The target is a putative endonuclease from Bacteroidota, possibly one domain of it: MWAFLIFSTFSMKEFYVYAIKSLERNYIYVGMTDNPERRFDEHNSGKGKATKPYAPFRMIFLEKVGPREAARKREKYLKSGVGKEFLRNLI

The starting binder is an antibody Fv with heavy and light variable domains: VH: QVQLVQSGAEVKKPGASVKVSCKASGYNPLNYVIVWVRQAPGQGLEWMGDLDPETGDTFYSENFKGRVTMTRDTSTSTVYMELSSLRSEDTAVYYCARGHRFTGDIGHWGQGTLVTVSS VL: DIQMTQSPSSLSASVGDRVTITCQASQDIGILLSWYQQKPGKAPKLLIYYVKYLADGVPSRFSGSGSGQDYTLTISSLQPEDFATYYCLQSYYLPRTFGQGTKLEIK

A model of the two together, with the target as the first chain:
Amino acid sequence: MWAFLIFSTFSMKEFYVYAIKSLERNYIYVGMTDNPERRFDEHNSGKGKATKPYAPFRMIFLEKVGPREAARKREKYLKSGVGKEFLRNLI
Amino acid sequence: QVQLVQSGAEVKKPGASVKVSCKASGYNPLNYVIVWVRQAPGQGLEWMGDLDPETGDTFYSENFKGRVTMTRDTSTSTVYMELSSLRSEDTAVYYCARGHRFTGDIGHWGQGTLVTVSS
Amino acid sequence: DIQMTQSPSSLSASVGDRVTITCQASQDIGILLSWYQQKPGKAPKLLIYYVKYLADGVPSRFSGSGSGQDYTLTISSLQPEDFATYYCLQSYYLPRTFGQGTKLEIK
């Protein structure tokens, strides 16, 4: 049984905003998803087109936001200069 | 700053129960799970179970099934591990720790709680 | 359940030596393998995660390698503060399973 698949932590009805840090490069990717476990697995297995050259990753930030529009606004903030600086301070 | 602060040492008699607390601060609960690990004197590390602090869901080691209960209090950011029907073999240091939800590594550990079971 | 077998169970080495500790998993655990250092009376400390990536603040003399069922922790030039017991942990399957430990003594 896969260790991180046994809990029902994430609701597919909610949107989450996340940041992943490349373990090989100085690179942080910010995104949003309704399924953080699947999305993280996609990035780490090289299925994310934009992120493939930088795999593997560590999830450094994950936040439940709720509605899609609110998550998109939060994602935009985290992609900004101020948001990126906040994320760099987590690592 | 991530901190996991555990309750103090306990001395118990066989057949009693013990409840160890672990107050977690400075972390994002969606990115982590709480892991309980024990270590008997002179022995290795033994995994006891995981607690999902977001949902309260748990997964226990079969070695403790029926005797261990892990709970959480979200209002105080505190988790608990209760071990019942104590025996002398349960004498150990009990650690709470923070495991990364997606990579499984255990990056932050509490200071440990010594539980001594003696008659 | 996955058995994690560490080798050796103990060893003695001199400051400056290269030290290698191995873990063998009873089946393929992928890359969810981590290494821990524990000094007497202290909680374990994460050294390496994802087989080979150093945790924050861990000196570069520590390195990890391996895949599938065989994993290695290497200390390239042993220092006095490296006296400790070392554990591997697989977190790919539940239950999580630790190796039995390797006690490193410096002489």

The site combines the target's largely hydrophobic N-terminal stretch (W2 to F10), a helical face (P36, E37, F40, N44), the strand from R58 to K64, and loop residues L23, E24 and P56. The heavy chain covers most of it, while the light chain reaches those loop residues and the extreme N-terminus.

All structures and outcomes here are a model's predictions, and none is a laboratory measurement. Numbering is sequential along each chain. Binder residues are marked heavy or light, and each mutant is compared with the template, the best design up to that point.

The light Y53L mutant is predicted to bind far worse. In CDR-L2, the tyrosine lies against target L23, E24 and P56 and hydrogen-bonds to E24. With leucine, the model finds no reliable pose. The mutation removes both ring and hydroxyl, so this result alone cannot say which matters.

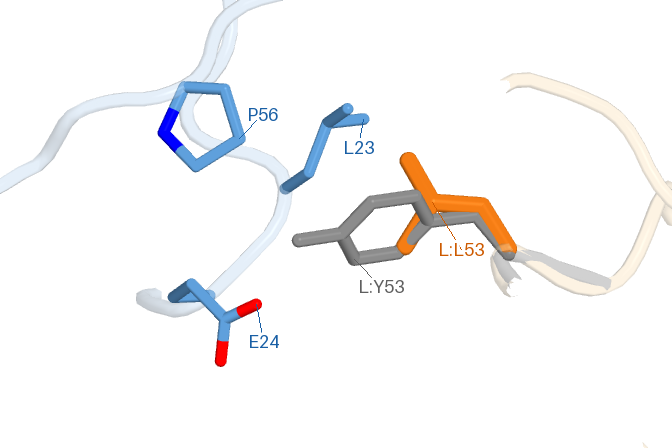
Light Y53L, laid onto the template's pose near target L23, E24 and P56, with the old side chain gray, the new one orange and target residues blue. Each close-up shows one of several predicted models, with close polar atoms joined by dashes; some don't hold up in repeat predictions, and the text doesn't count them.

With light Y49K, contact with the target is expected to weaken sharply. This framework tyrosine rests against target L23 and R58, and the mutant cannot be placed with confidence. Lysine gives up a broad ring and would bring a positive charge close to the arginine, either of which could be costly.

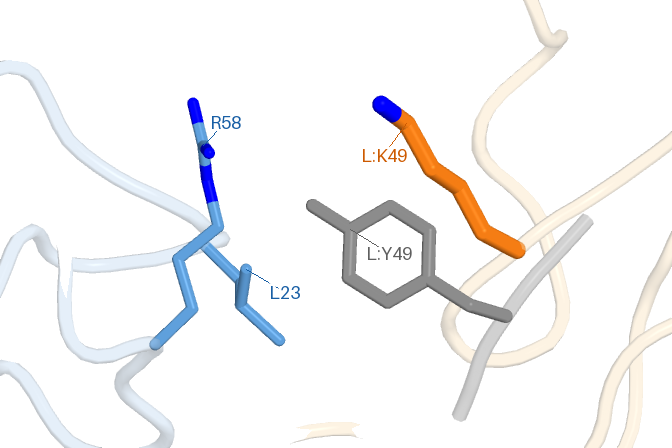
Light Y49K beside target L23 and R58.

The prediction for light Y50K places it far below the template. This CDR-L2 tyrosine touches target L23 and P56 and hydrogen-bonds to N44. No dependable pose emerges with lysine, which can donate a hydrogen bond but is probably a poor substitute for a flat ring against leucine and proline.

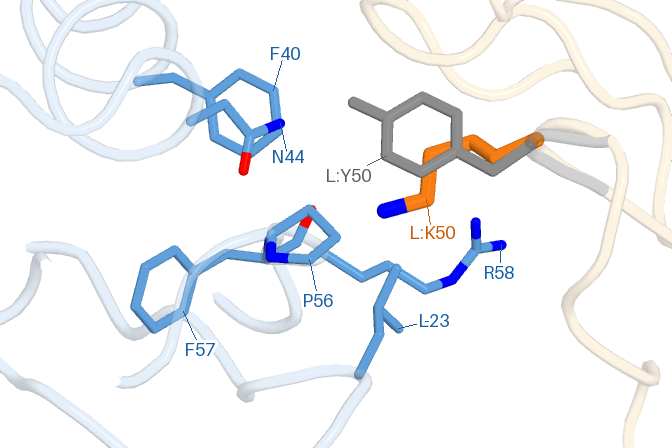
Light Y50K, laid onto the template's pose among target residues including L23, N44 and P56.

Predicted affinity after heavy D105E is lower. The CDR-H3 aspartate forms a salt bridge with target R58. Glutamate keeps the charge, yet the binding mode becomes uncertain, suggesting that an extra methylene puts the carboxylate in a less useful place.

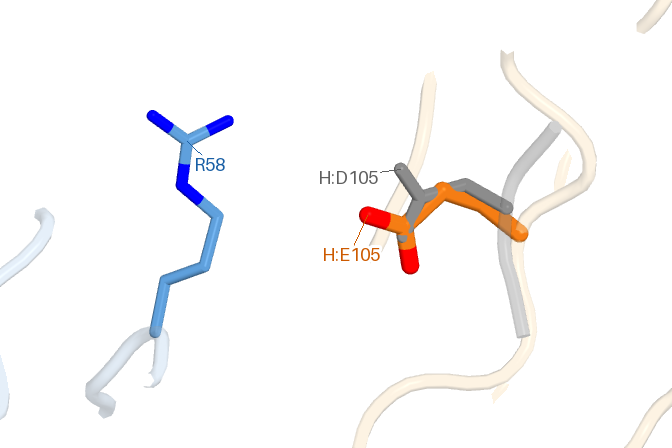
Heavy D105E beside target R58.

The light Y53F mutant is modelled as binding about as well as the template, which stays unchanged. Phenylalanine keeps the contacts with target L23, E24 and P56 and loses the hydrogen bond to E24. Set beside the leucine result, this implies that the aromatic ring matters and the hydroxyl is dispensable.

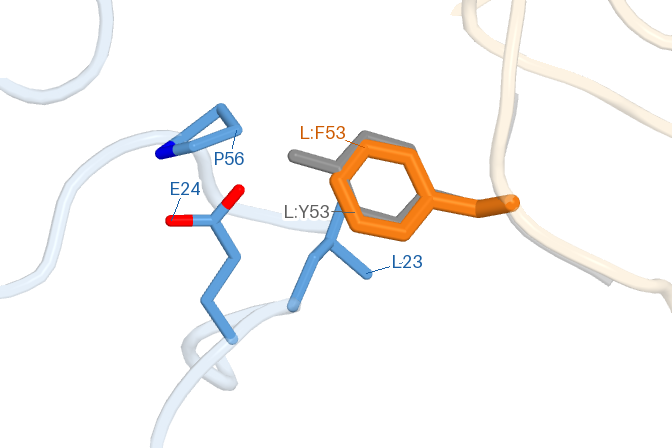
Light Y53F beside target L23, E24 and P56.

When heavy F59L is applied, binding should stay about the same, and the mutation is not kept. Leucine at this CDR-H2 position meets target I6 and F7 just as phenylalanine does. A sizeable nonpolar side chain seems sufficient here, with or without a ring.

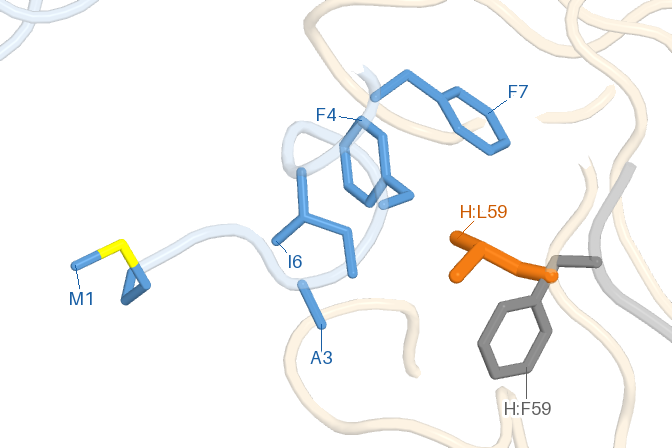
Heavy F59L near the target's N-terminal residues, including I6 and F7.

The model puts light S91T roughly level with the template, so serine stays. Both side chains at this CDR-L3 position only graze target A3. Elsewhere, light Y50 trades its hydrogen bond to target N44 for one to the F57 backbone, heavy T103 loses its bond to target R58, and heavy H100 stops packing against target M59. These shifts have little net effect.

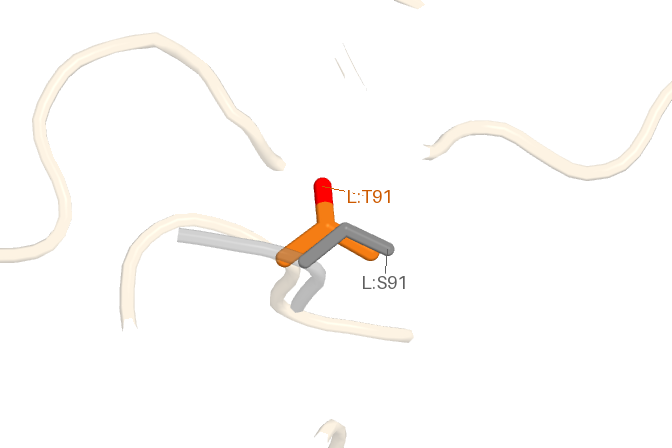
Light S91T, with no target residue close enough to be drawn.

Computed affinity following heavy D52Y drops. The CDR-H2 aspartate sits against target F7 and T9 and hydrogen-bonds to T9. With tyrosine, the model is unsure how the complex forms. A bulky ring plausibly crowds a spot that suits a short hydrogen-bond acceptor.

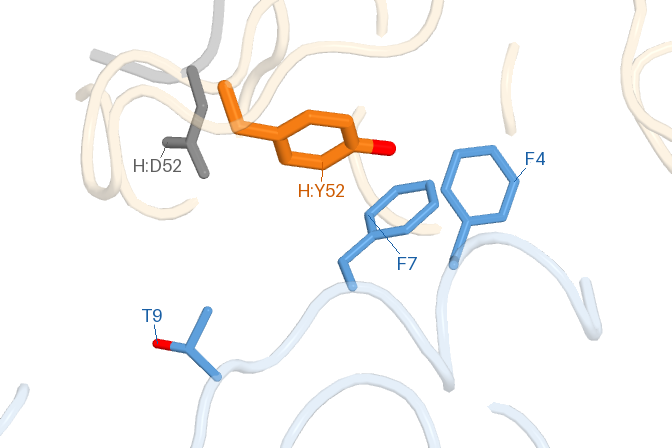
Heavy D52Y beside target F4, F7 and T9.

For heavy F102V, the predicted interface is much poorer. This CDR-H3 phenylalanine nestles among target F10, P36, E37, F40, M59 and L62, where the N-terminal stretch, helix and strand meet. Valine yields no trustworthy pose. It is also hydrophobic, but is probably too short to fill this mostly nonpolar pocket.

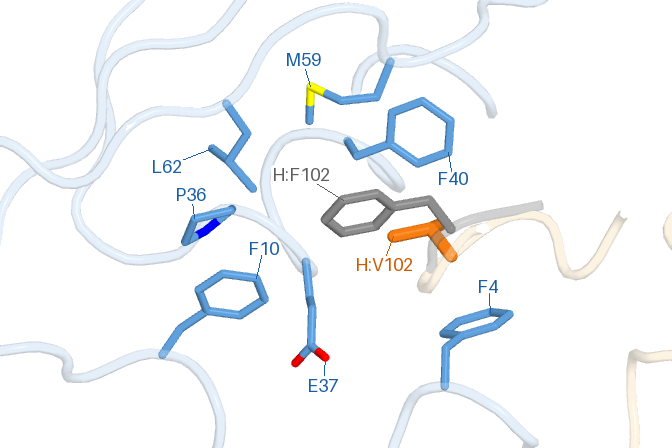
Heavy F102V, laid onto the template's pose among target residues including F10, P36, F40, M59 and L62.

With light Y49T, binding is expected to weaken greatly. The tyrosine's packing against target L23 and R58 again gives way to an unresolved pose. Threonine is neutral, so charge repulsion cannot account for both mutants at this position. Their shared loss of the large aromatic side chain is the simpler explanation.

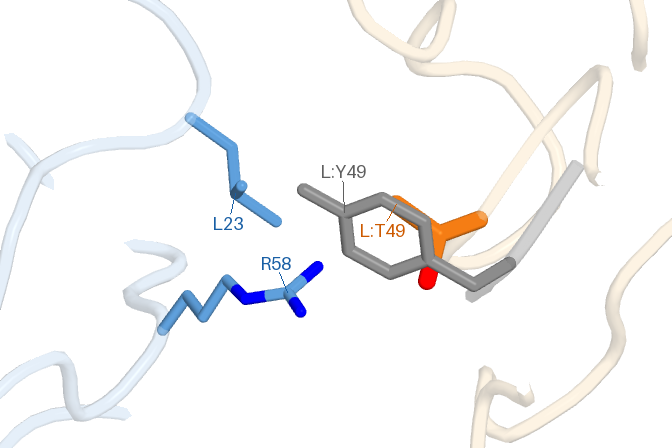
Light Y49T beside target L23 and R58.

The prediction for light Y92R places it far above the template, and it becomes the new template. In CDR-L3, the tyrosine lies against target W2 and makes a backbone-to-backbone hydrogen bond with A3, whereas arginine merely brushes M1. Light L94 also loses contact with target A3, and light Y50 loses its bond to target N44.

The gains are on the heavy chain. Heavy D50 meets target I6, heavy E54 forms a salt bridge with target K64, and the heavy F102 backbone hydrogen-bonds to that of target F4. Arginine's own contact does not explain the improvement. One possibility is that releasing W2 and A3 lets the target's N-terminus settle more favorably against the heavy chain.

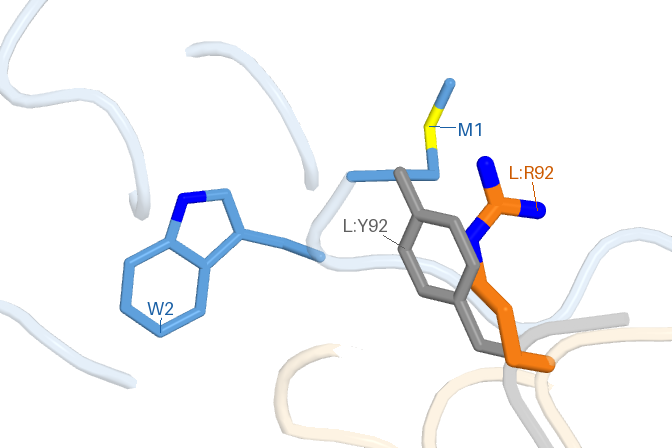
Light Y92R near target M1 and W2.

Predicted affinity after light L32K is lower than that of the new template. The CDR-L1 leucine now makes only glancing contact with target M1 through F4, and lysine holds no stable contact at all. Light Y50 regains its bond to target N44, but the heavy-chain contacts that arrived with light Y92R disappear. Even a loosely engaged leucine may help position the nonpolar N-terminus.

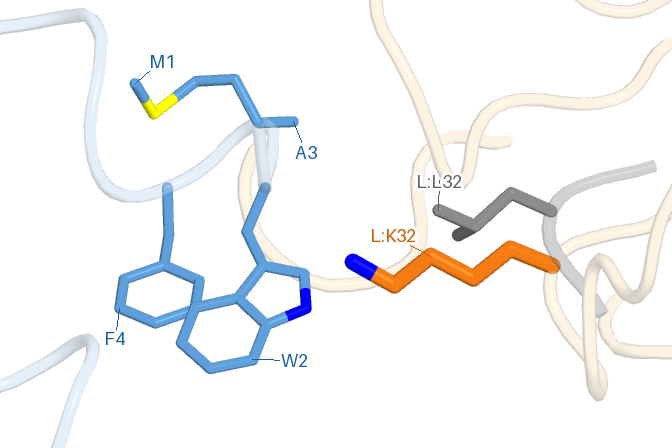
Light L32K near target M1, W2, A3 and F4.

Heavy F102V, now on the template carrying light Y92R, is again predicted to bind far worse. The phenylalanine occupies the same pocket, with the added backbone bond to target F4, and valine once more leaves the pose undetermined. The need for a large side chain here appears to hold in both backgrounds.

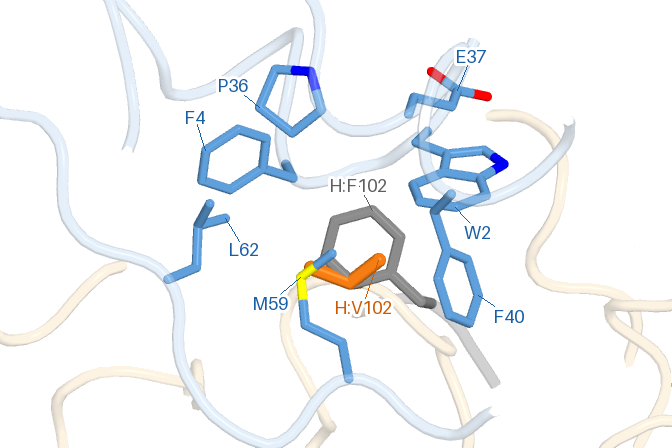
Heavy F102V among target residues including F4, P36, F40, M59 and L62.

When light L32Q is applied, binding should weaken. Of the target residues from M1 to F4 that leucine skims, glutamine brushes only W2. Light Y50 recovers its bond to target N44 and light K52 gains a salt bridge with target E24, but heavy L30, D50 and T55 lose contact with target Y16, I6 and T9, respectively. Since charged and neutral polar replacements both fare worse, leucine's nonpolar character is probably what counts.

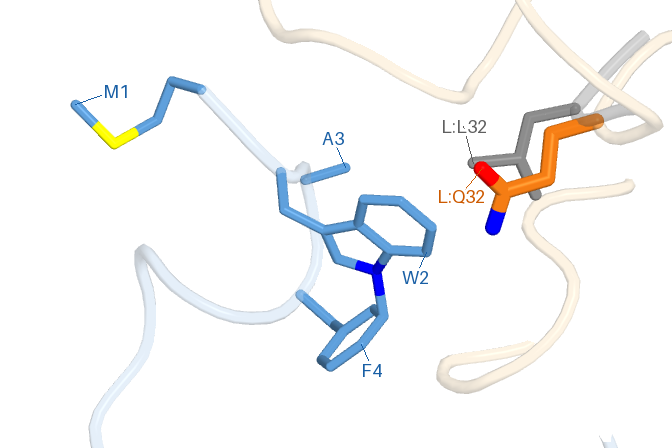
Light L32Q near target M1, W2, A3 and F4.

The model places heavy N31F far below the template. The CDR-H1 asparagine touches target M59 and hydrogen-bonds to its backbone. Phenylalanine loses that bond while spreading across M59, F61 and L62. Heavy D57 gains a hydrogen bond to target S8 and heavy R101 a salt bridge with target E37, but heavy L30 slips off target E63 and K64, and heavy D50 off target I6. The ring may be too bulky to let CDR-H1 sit well along the strand.

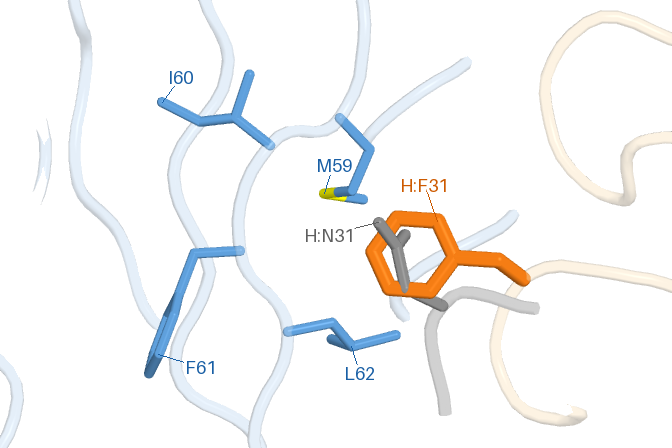
Heavy N31F beside target M59, I60, F61 and L62.

Predicted affinity following heavy N31V is higher, and this mutant becomes the template. Valine exchanges the asparagine's contacts with target M59 for packing against F61 and L62, while heavy E54 loses its salt bridge with target K64. Both mutations at this position give up the backbone hydrogen bond, so its loss alone cannot explain the phenylalanine result. A compact nonpolar side chain seems to reach the hydrophobic strand residues without crowding them.

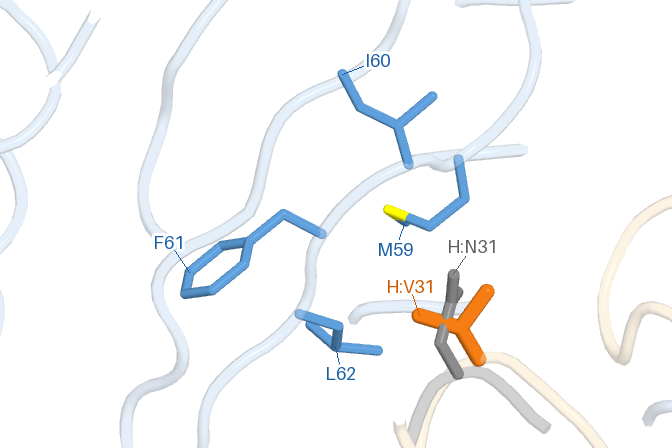
Heavy N31V beside target M59, I60, F61 and L62.

The best design overall carries light Y92R and heavy N31V. It is predicted to bind far better than the starting Fv, with a confidently modelled interface: VH: QVQLVQSGAEVKKPGASVKVSCKASGYNPLVYVIVWVRQAPGQGLEWMGDLDPETGDTFYSENFKGRVTMTRDTSTSTVYMELSSLRSEDTAVYYCARGHRFTGDIGHWGQGTLVTVSS VL: DIQMTQSPSSLSASVGDRVTITCQASQDIGILLSWYQQKPGKAPKLLIYYVKYLADGVPSRFSGSGSGQDYTLTISSLQPEDFATYYCLQSRYLPRTFGQGTKLEIK

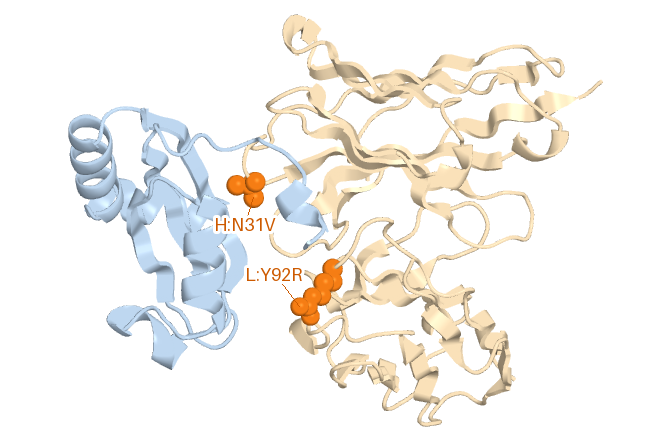
The final complex, with the target pale blue, the binder pale orange and the side chains that differ from the start shown as orange spheres.

Against this target, the predictions favor a large aromatic at heavy 102, filling the pocket lined by target F10, P36, F40, M59 and L62. They also favor aromatic rings at light 49, 50 and 53 around target L23, P56 and R58, with phenylalanine serving as well as tyrosine at light 53. The short aspartates at heavy 105, paired with target R58, and heavy 52, bonded to target T9, are preferred to the larger residues tried.

A small hydrophobe is favored at heavy 31 against target F61 and L62. Near the target's N-terminus, leucine is preferred at light 32 and arginine over tyrosine at light 92, although the arginine's benefit appears indirect. Heavy 59 tolerates leucine and light 91 threonine.

The predictions argue against shrinking heavy F102, removing the rings at light 49, 50 or 53, enlarging either aspartate, making light 32 polar or placing a bulky ring at heavy 31. New hydrogen bonds and salt bridges are a poor guide on their own, since several mutants gain them and are still predicted to bind worse.